# Fitting a helical minibinder to a Brevibacillus minor capsid protein

The surface this binder covers runs from a helical stretch near the start of the target chain across neighbouring strands and loops, mixing aromatic side chains with acidic ones. It belongs to a minor capsid protein from Brevibacillus, possibly a single domain of it.

Target sequence: MNFKDYVAQDTRLVFFNPDEFGEIHHVGGRDICIVIDHEELTRRKANTTNPDDGIHDAEILFYAKREDFAGRPAIDGFLTMDGKQYRVTSVQEDAFSYTIALAATRS

Starting minibinder, 84 residues: MNRVEKMAEEAKKLIKKEYKKLKKKGNYKRFYIRGVKILGKFAQELRDIIDNGELTEEITEDHITSSYLEVRDTLWDLMYKFKQ

Structure prediction before any mutation:
């Protein structure tokens, strides 16, 4: 196995492991394993002074495999989670995952 | 030490620092998430070296793979130890 193969395997088996902290949610019309991280969202809100950072209005922060999305989610795009529509307000990426913040939509 | 080895030592240092702090608090979930985020950032930096054409005679894809596994295995060992 090469570097990319190990990273792909570890993403599936370690970070998004439903026997640890992965949970299945209905996101964008599919059931995928994500990790919701309320404590990190709270920490970021406590540390932000910029209302435009995508954290100020966010009510959900979660991690998801990059492969579970057709491409990088767009800021100000929409994403449905468990039957409710949200606005994407922040997207970050590392070798394992997207980190996505969601705010409620108006109406 | 080359650049990749320095990056790996820093990642291991950060993981061990989080372990020491969070083991005392008994907060395994927070250690797990932070450890995986540290490893993911390190892995992205390694991927950037490959993608930016920064391999050398010393920093090869095999060296990058070994360095990733060293940090990953450090994290795995501490996750196991945390739960004991």

The binder meets this surface with its second and third helices. Every structure and outcome here comes from a prediction model, so the effects on binding are plausible estimates, not measurements. Each mutant is built from the best design so far, initially the starting sequence, and compared with it.

## 1. R47A + K81L

What happens when R47A shortens a side chain on helix 2 and K81L removes a charge from helix 3? The mutant ranks higher and becomes the best design so far, so both replacements are kept. R47 lies against target F3, which alanine only grazes, and position 81 has no lasting contact either way. These contacts do not explain the gain, though they suggest that the arginine is dispensable.

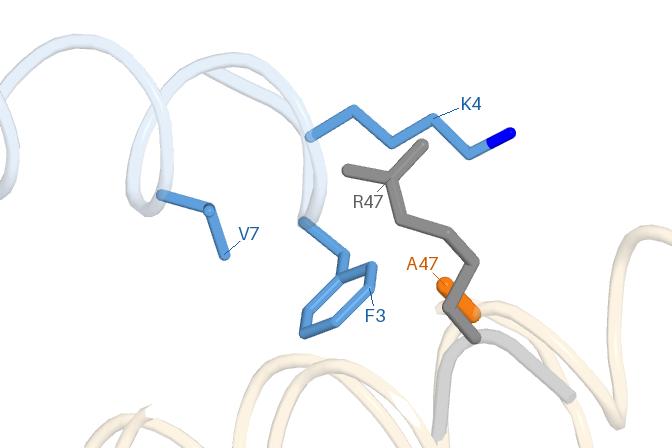
R47A beside target F3, K4 and V7, with the old side chain gray, the new one orange and target residues blue. Each close-up shows one of several predicted models, with close polar atoms joined by dashes; the text follows the consensus of the predictions, so the two can differ.

## 2. Y32M + Q44K

How does helix 2 respond to Y32M + Q44K? Computed binding goes down. Y32 hydrogen-bonds to the backbone of target V14 and rests against V14, E20 and F21, while methionine keeps only F21. Lysine at 44 still lies on target D94 and A95, but loses glutamine's hydrogen bonds to R66 and the A95 backbone. Either loss could account for the decline.

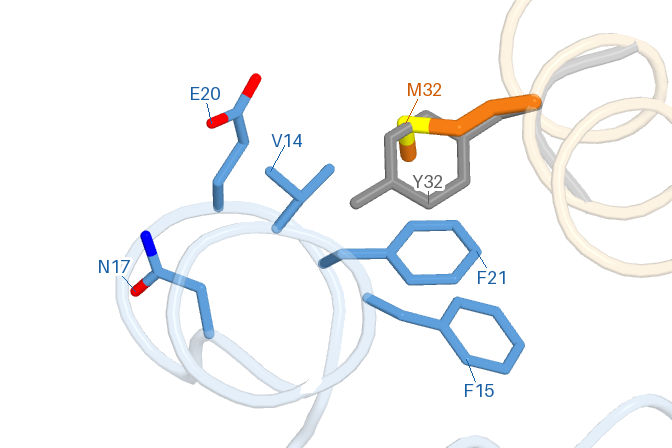
Y32M with target V14, F15, N17, E20 and F21.

## 3. Y32W + L69A

What about a larger ring on helix 2 and a smaller side chain on helix 3, Y32W + L69A? The modelled interaction gets much weaker. Tryptophan touches target F15, E20 and F21 but lacks the hydrogen bond to V14, and alanine gives up leucine's contact with target Y6. Both substitutes for Y32 lose the same bond, hinting that its hydroxyl matters, though neither is tested alone.

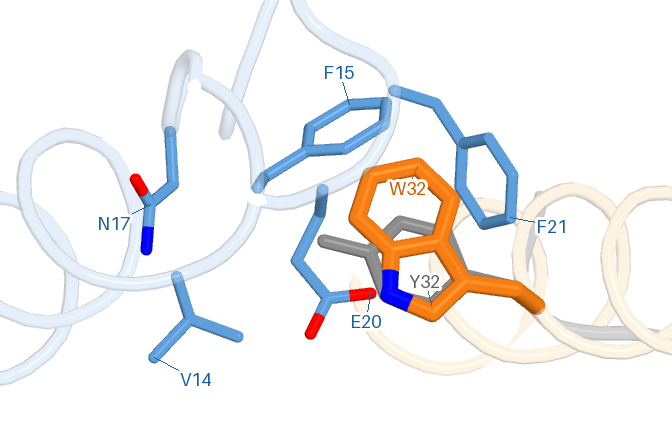
Y32W with target V14, F15, N17, E20 and F21.

## 4. K41L + A43S

Where does K41L + A43S, both on helix 2, leave the design? It ranks lower. Leucine sits closer against target D94 than lysine does, but offers that acid no polar partner. Serine keeps alanine's contact with target F3, placing a hydroxyl by a hydrophobic ring. Either mismatch may contribute, as may the loss of binder K37's contacts with target F15 and S97.

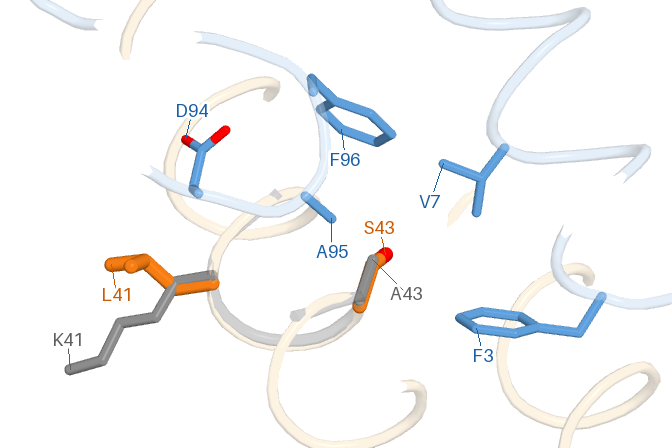
A43S and K41L with target F3, V7, D94, A95 and F96.

## 5. D73S + W76F

What follows from D73S + W76F on helix 3? The pair is predicted to stabilize the complex, and both replacements enter the best design so far. W76 touches target D10 and V14, whereas the smaller phenylalanine keeps just the hydrophobic V14. Binder I33 also gains target V35, although Q44 loses its bond to target R66. Position 73 makes no steady contact, but shedding a negative charge might help opposite an acidic surface.

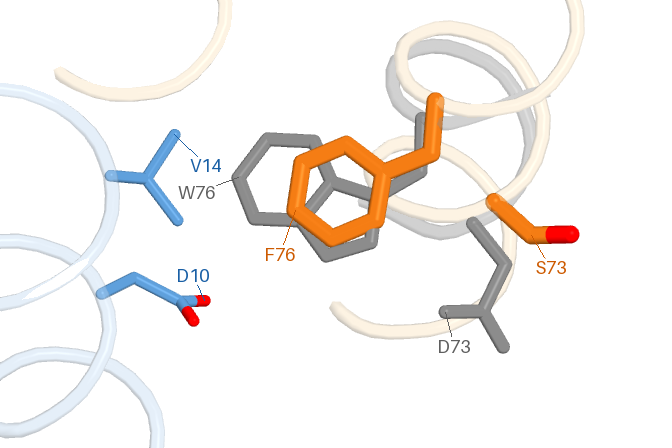
W76F and D73S with target D10 and V14.

## 6. K41N + H63F

Does K41N on helix 2, with H63F on helix 3, make a difference? Computed binding stays about level, and neither replacement is kept. Asparagine, like lysine, only brushes target D94, and neither side chain at binder position 63 holds on to the target. Both positions appear peripheral.

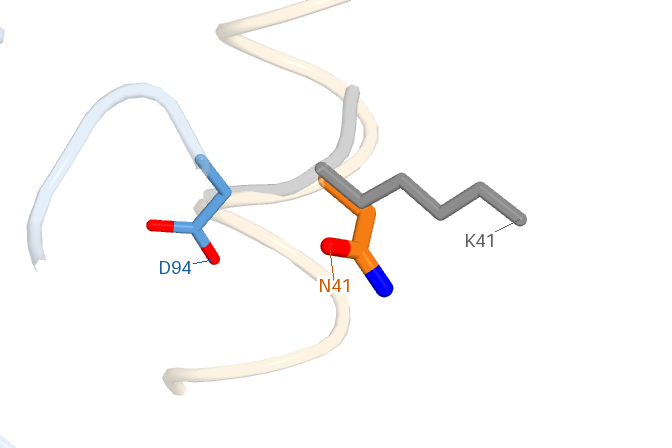
K41N beside target D94.

## 7. R34P + T65R

How does the design take R34P + T65R, one in each contacting helix? It ranks far lower, and the model finds no reliable placement for the binder. R34 sits near the like-charged target R43, but proline lacks the backbone NH that a helix needs and may distort helix 2. T65 hydrogen-bonds to the backbone of target F3 and nestles against F3 and Y6, where arginine may be too long. Either could be responsible.

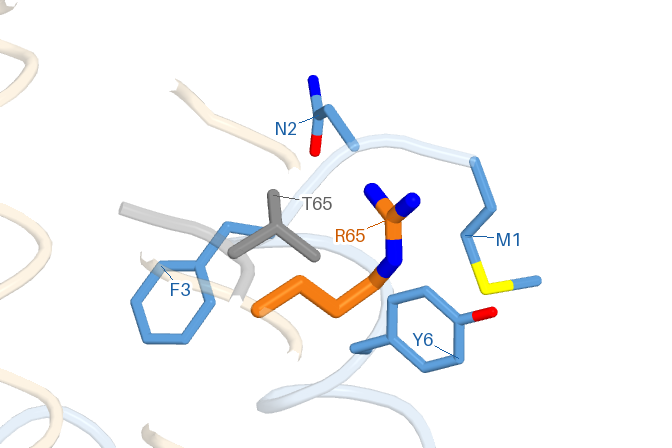
T65R with target M1, N2, F3 and Y6.

## 8. K41N + K83R

What if K41N is paired with K83R, near the end of helix 3? The rank hardly moves, so the best design so far stands. Arginine forms a salt bridge with target E20, which lysine scarcely reaches, while N41 still skims target D94. Binder I33 loses target Y63. The new bridge may be worth little at the rim, where water competes for charges.

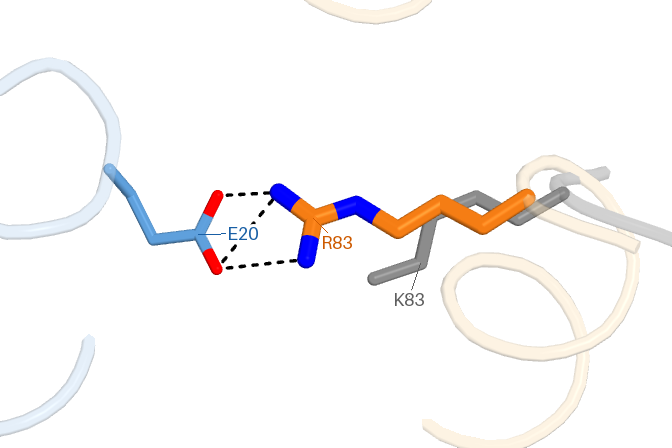
K83R beside target E20.

## 9. G40Y + A43W

What do two aromatic rings on helix 2, G40Y + A43W, bring? This mutant is expected to be a much weaker binder. G40 lets the helix approach closely enough for a backbone-to-backbone hydrogen bond with target A95. Tyrosine instead reaches target D10, T11 and F96, and tryptophan spreads from F3 to V7 and A95. Meanwhile, binder V36 loses target F96, and K37 loses F15 and T99. The added bulk probably pushes the helix out of its seat.

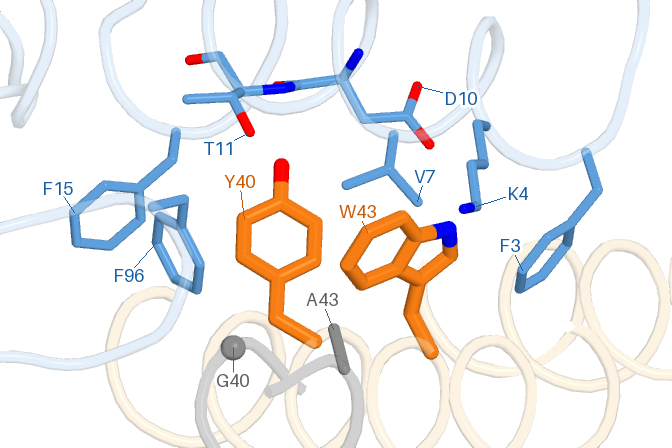
G40Y and A43W with target F3, K4, V7, D10, T11, F15 and F96.

## 10. L14K + K41N

Is anything different when K41N comes with L14K on helix 1? The modelled interaction is essentially unchanged, and the pair is not kept. Binder position 14 makes no steady contact with either side chain, and N41 remains at the fringe of target D94. With three different partners, K41N has now left the rank much the same.

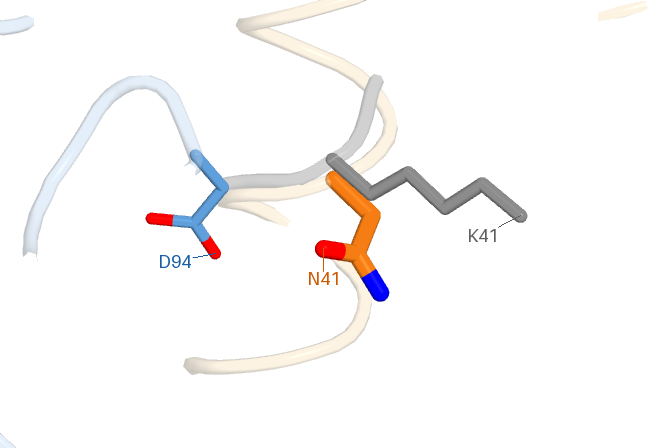
K41N next to target D94.

## 11. I33W + A43F

How does helix 2 fare with I33W + A43F? Computed binding goes down sharply. Tryptophan keeps isoleucine's contacts with target V35 and Y63 and adds F16, while phenylalanine extends from target F3 to K4, V7 and A95. However, binder K37 leaves target F15, and Q44 loses D94 and its bond to the A95 backbone. As in mutant 9, large rings seem to win contacts by displacing their neighbours.

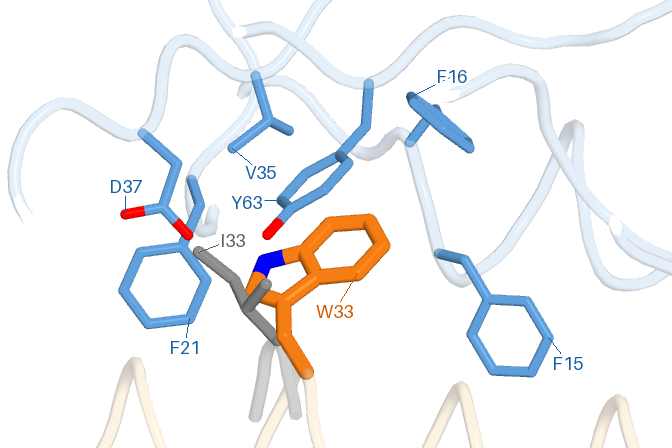
I33W with target F15, F16, F21, V35, D37 and Y63.

## 12. T65I + K83H

What is the effect of T65I + K83H on helix 3? The pair is predicted to destabilize the complex greatly. Isoleucine touches target N2, F3 and Y6, but has no hydroxyl for threonine's bond to the F3 backbone. Binder E61 takes up a bond there, while A43 loses target F3 and Y68 loses V7. Histidine at 83 gives up only a faint contact with target E20, making T65I the likelier cause.

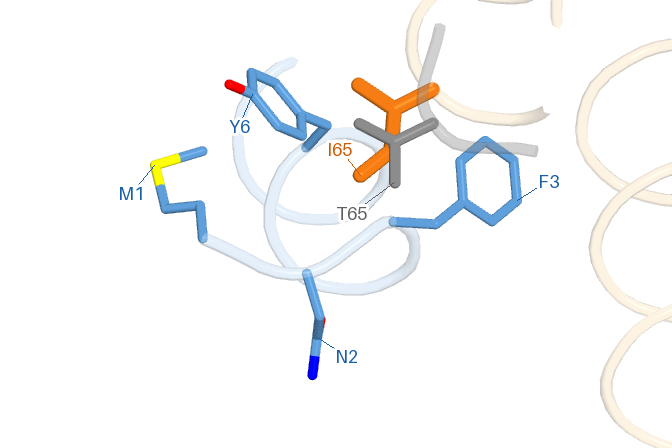
T65I with target M1, N2, F3 and Y6.

## 13. R30A + R72S

What happens when R30A + R72S removes an arginine from each contacting helix? The mutant ranks about the same and is not carried forward. R30's salt bridges with target D37 and E39 disappear, as does R72's with D10, while binder F76 gains contact with D10. These bridges appear dispensable, perhaps because water serves the acids nearly as well.

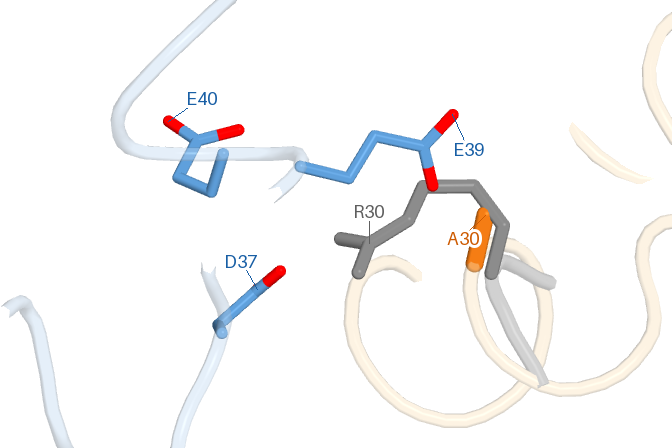
R30A with target D37, E39 and E40.

## 14. L69M + R72H

How does L69M + R72H, a turn apart on helix 3, compare? The modelled interaction becomes far weaker. Methionine barely reaches target Y6, on which leucine rests, and histidine only grazes target D10. Helix 2 changes too, with binder I33, V36 and K37 losing target V35, F96 and T99, respectively. Since mutant 13 manages without the D10 salt bridge, the looser Y6 contact or this wider shift is the more plausible explanation.

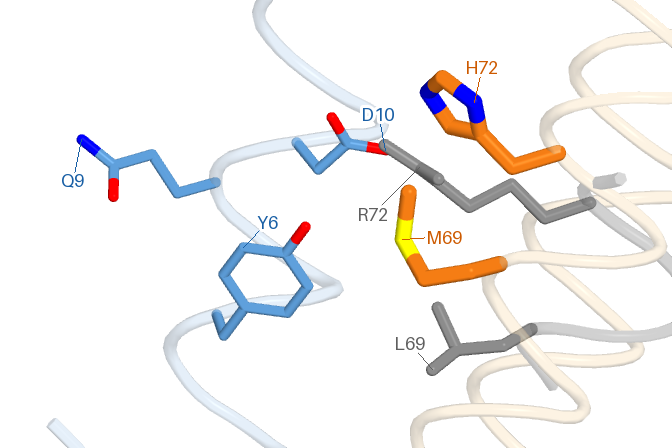
R72H and L69M with target Y6, Q9 and D10.

## 15. L69Y + R72Y

And if both positions become tyrosine, L69Y + R72Y? Computed binding again drops steeply. Y69 keeps contact with target Y6, but Y72 merely brushes target D10 and V14. Binder I33 and K37 again lose target V35 and T99, and L39 loses F96. Touching Y6 is evidently not enough, and the rings may alter how the two helices sit.

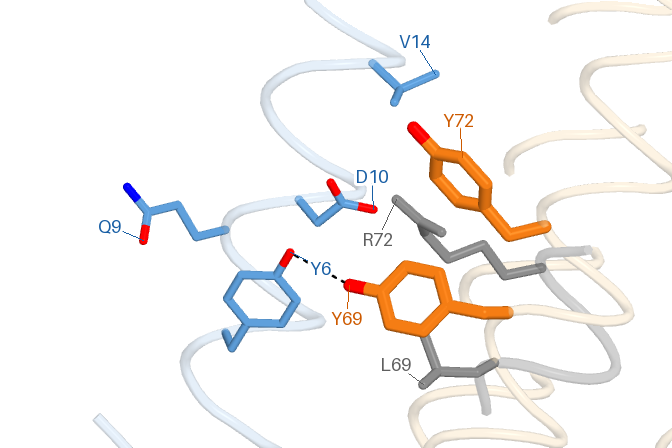
R72Y and L69Y with target Y6, Q9, D10 and V14.

## 16. I33V + Y68M

What comes of I33V on helix 2 with Y68M on helix 3? The mutant ranks far lower, with no trustworthy bound arrangement to inspect. Y68 lies against target F3, Y6 and V7 and hydrogen-bonds to D10, a double role that methionine cannot fill. Valine shortens the side chain that meets target V35 and Y63. Y68M is the larger chemical change and the stronger suspect, but it is not tested alone.

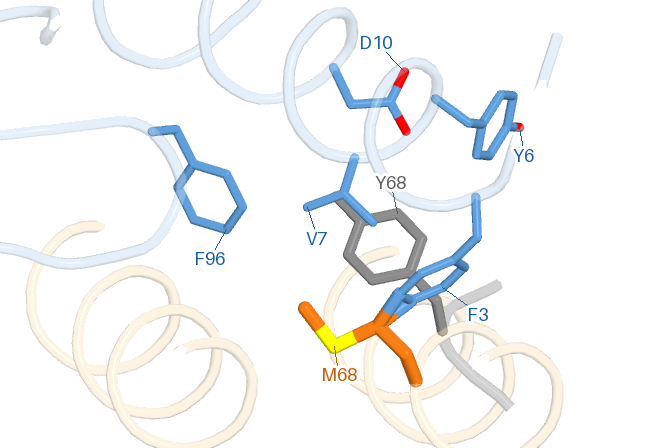
Y68M with target F3, Y6, V7, D10 and F96.

## 17. R34K + R72Y

How does R72Y behave alongside R34K, with L69 left in place? The result is expected to be a far weaker binder. Lysine at 34 keeps the positive charge, without arginine's close approach to target R43. Y72 leans on target D10 with no salt bridge, and binder I33, V36 and K37 lose target V35, F96 and T99. A similar shift accompanies every ring tried at 72, suggesting that a ring there disturbs the fit in a way serine does not.

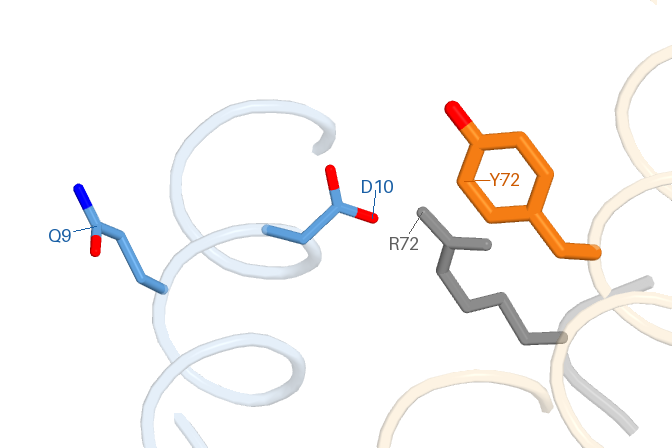
R72Y with target Q9 and D10.

## The best design overall

Mutant 5, carrying R47A + K81L + D73S + W76F, is the best overall. It ranks far higher than the starting design, and its interface is predicted with confidence.

Final sequence: MNRVEKMAEEAKKLIKKEYKKLKKKGNYKRFYIRGVKILGKFAQELADIIDNGELTEEITEDHITSSYLEVRSTLFDLMYLFKQ

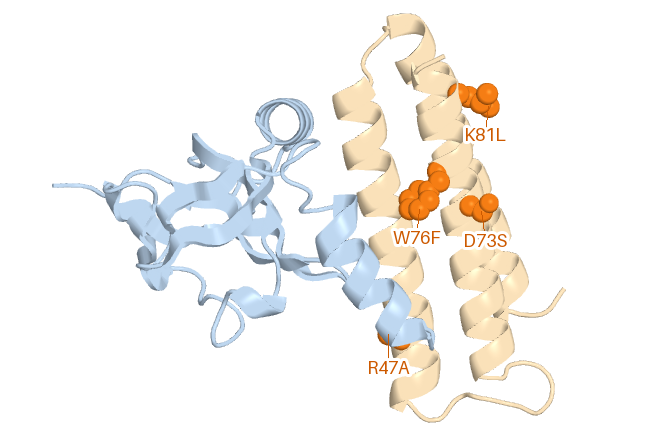
The final complex, with the target pale blue, the binder pale orange and side chains that differ from the start as orange spheres.

## What this target wants

Because the replacements come in pairs, preferences at single positions are inferences. The predictions favor a hydrophobic surround for target F3, Y6 and V7, supplied by binder A43, L46, I50, I64, T65, Y68 and L69. They also favor hydroxyl-bearing side chains that both pack and hydrogen-bond: T65 to the target F3 backbone, Y68 to target D10, and Y32 to the target V14 backbone.

Along helix 2, the favored fit keeps G40 and A43 small, with Q44 bonding to the target A95 backbone. Aliphatic I33, V36 and L39 cover target V35, Y63, F15 and F96, while K37 pairs with target D94 and bonds to S97 and T99. On helix 3, phenylalanine at 76 suits target V14.

The predictions leave more freedom at binder positions 14, 41, 47, 63, 73, 81 and 83, and place little value on the salt bridges from 30, 72 and 83. They argue against rings at 33, 40, 43 and 72, proline within helix 2, and trading away the interface hydroxyls. On this surface, they favor preserving the close seating of both helices over adding contacts with larger side chains.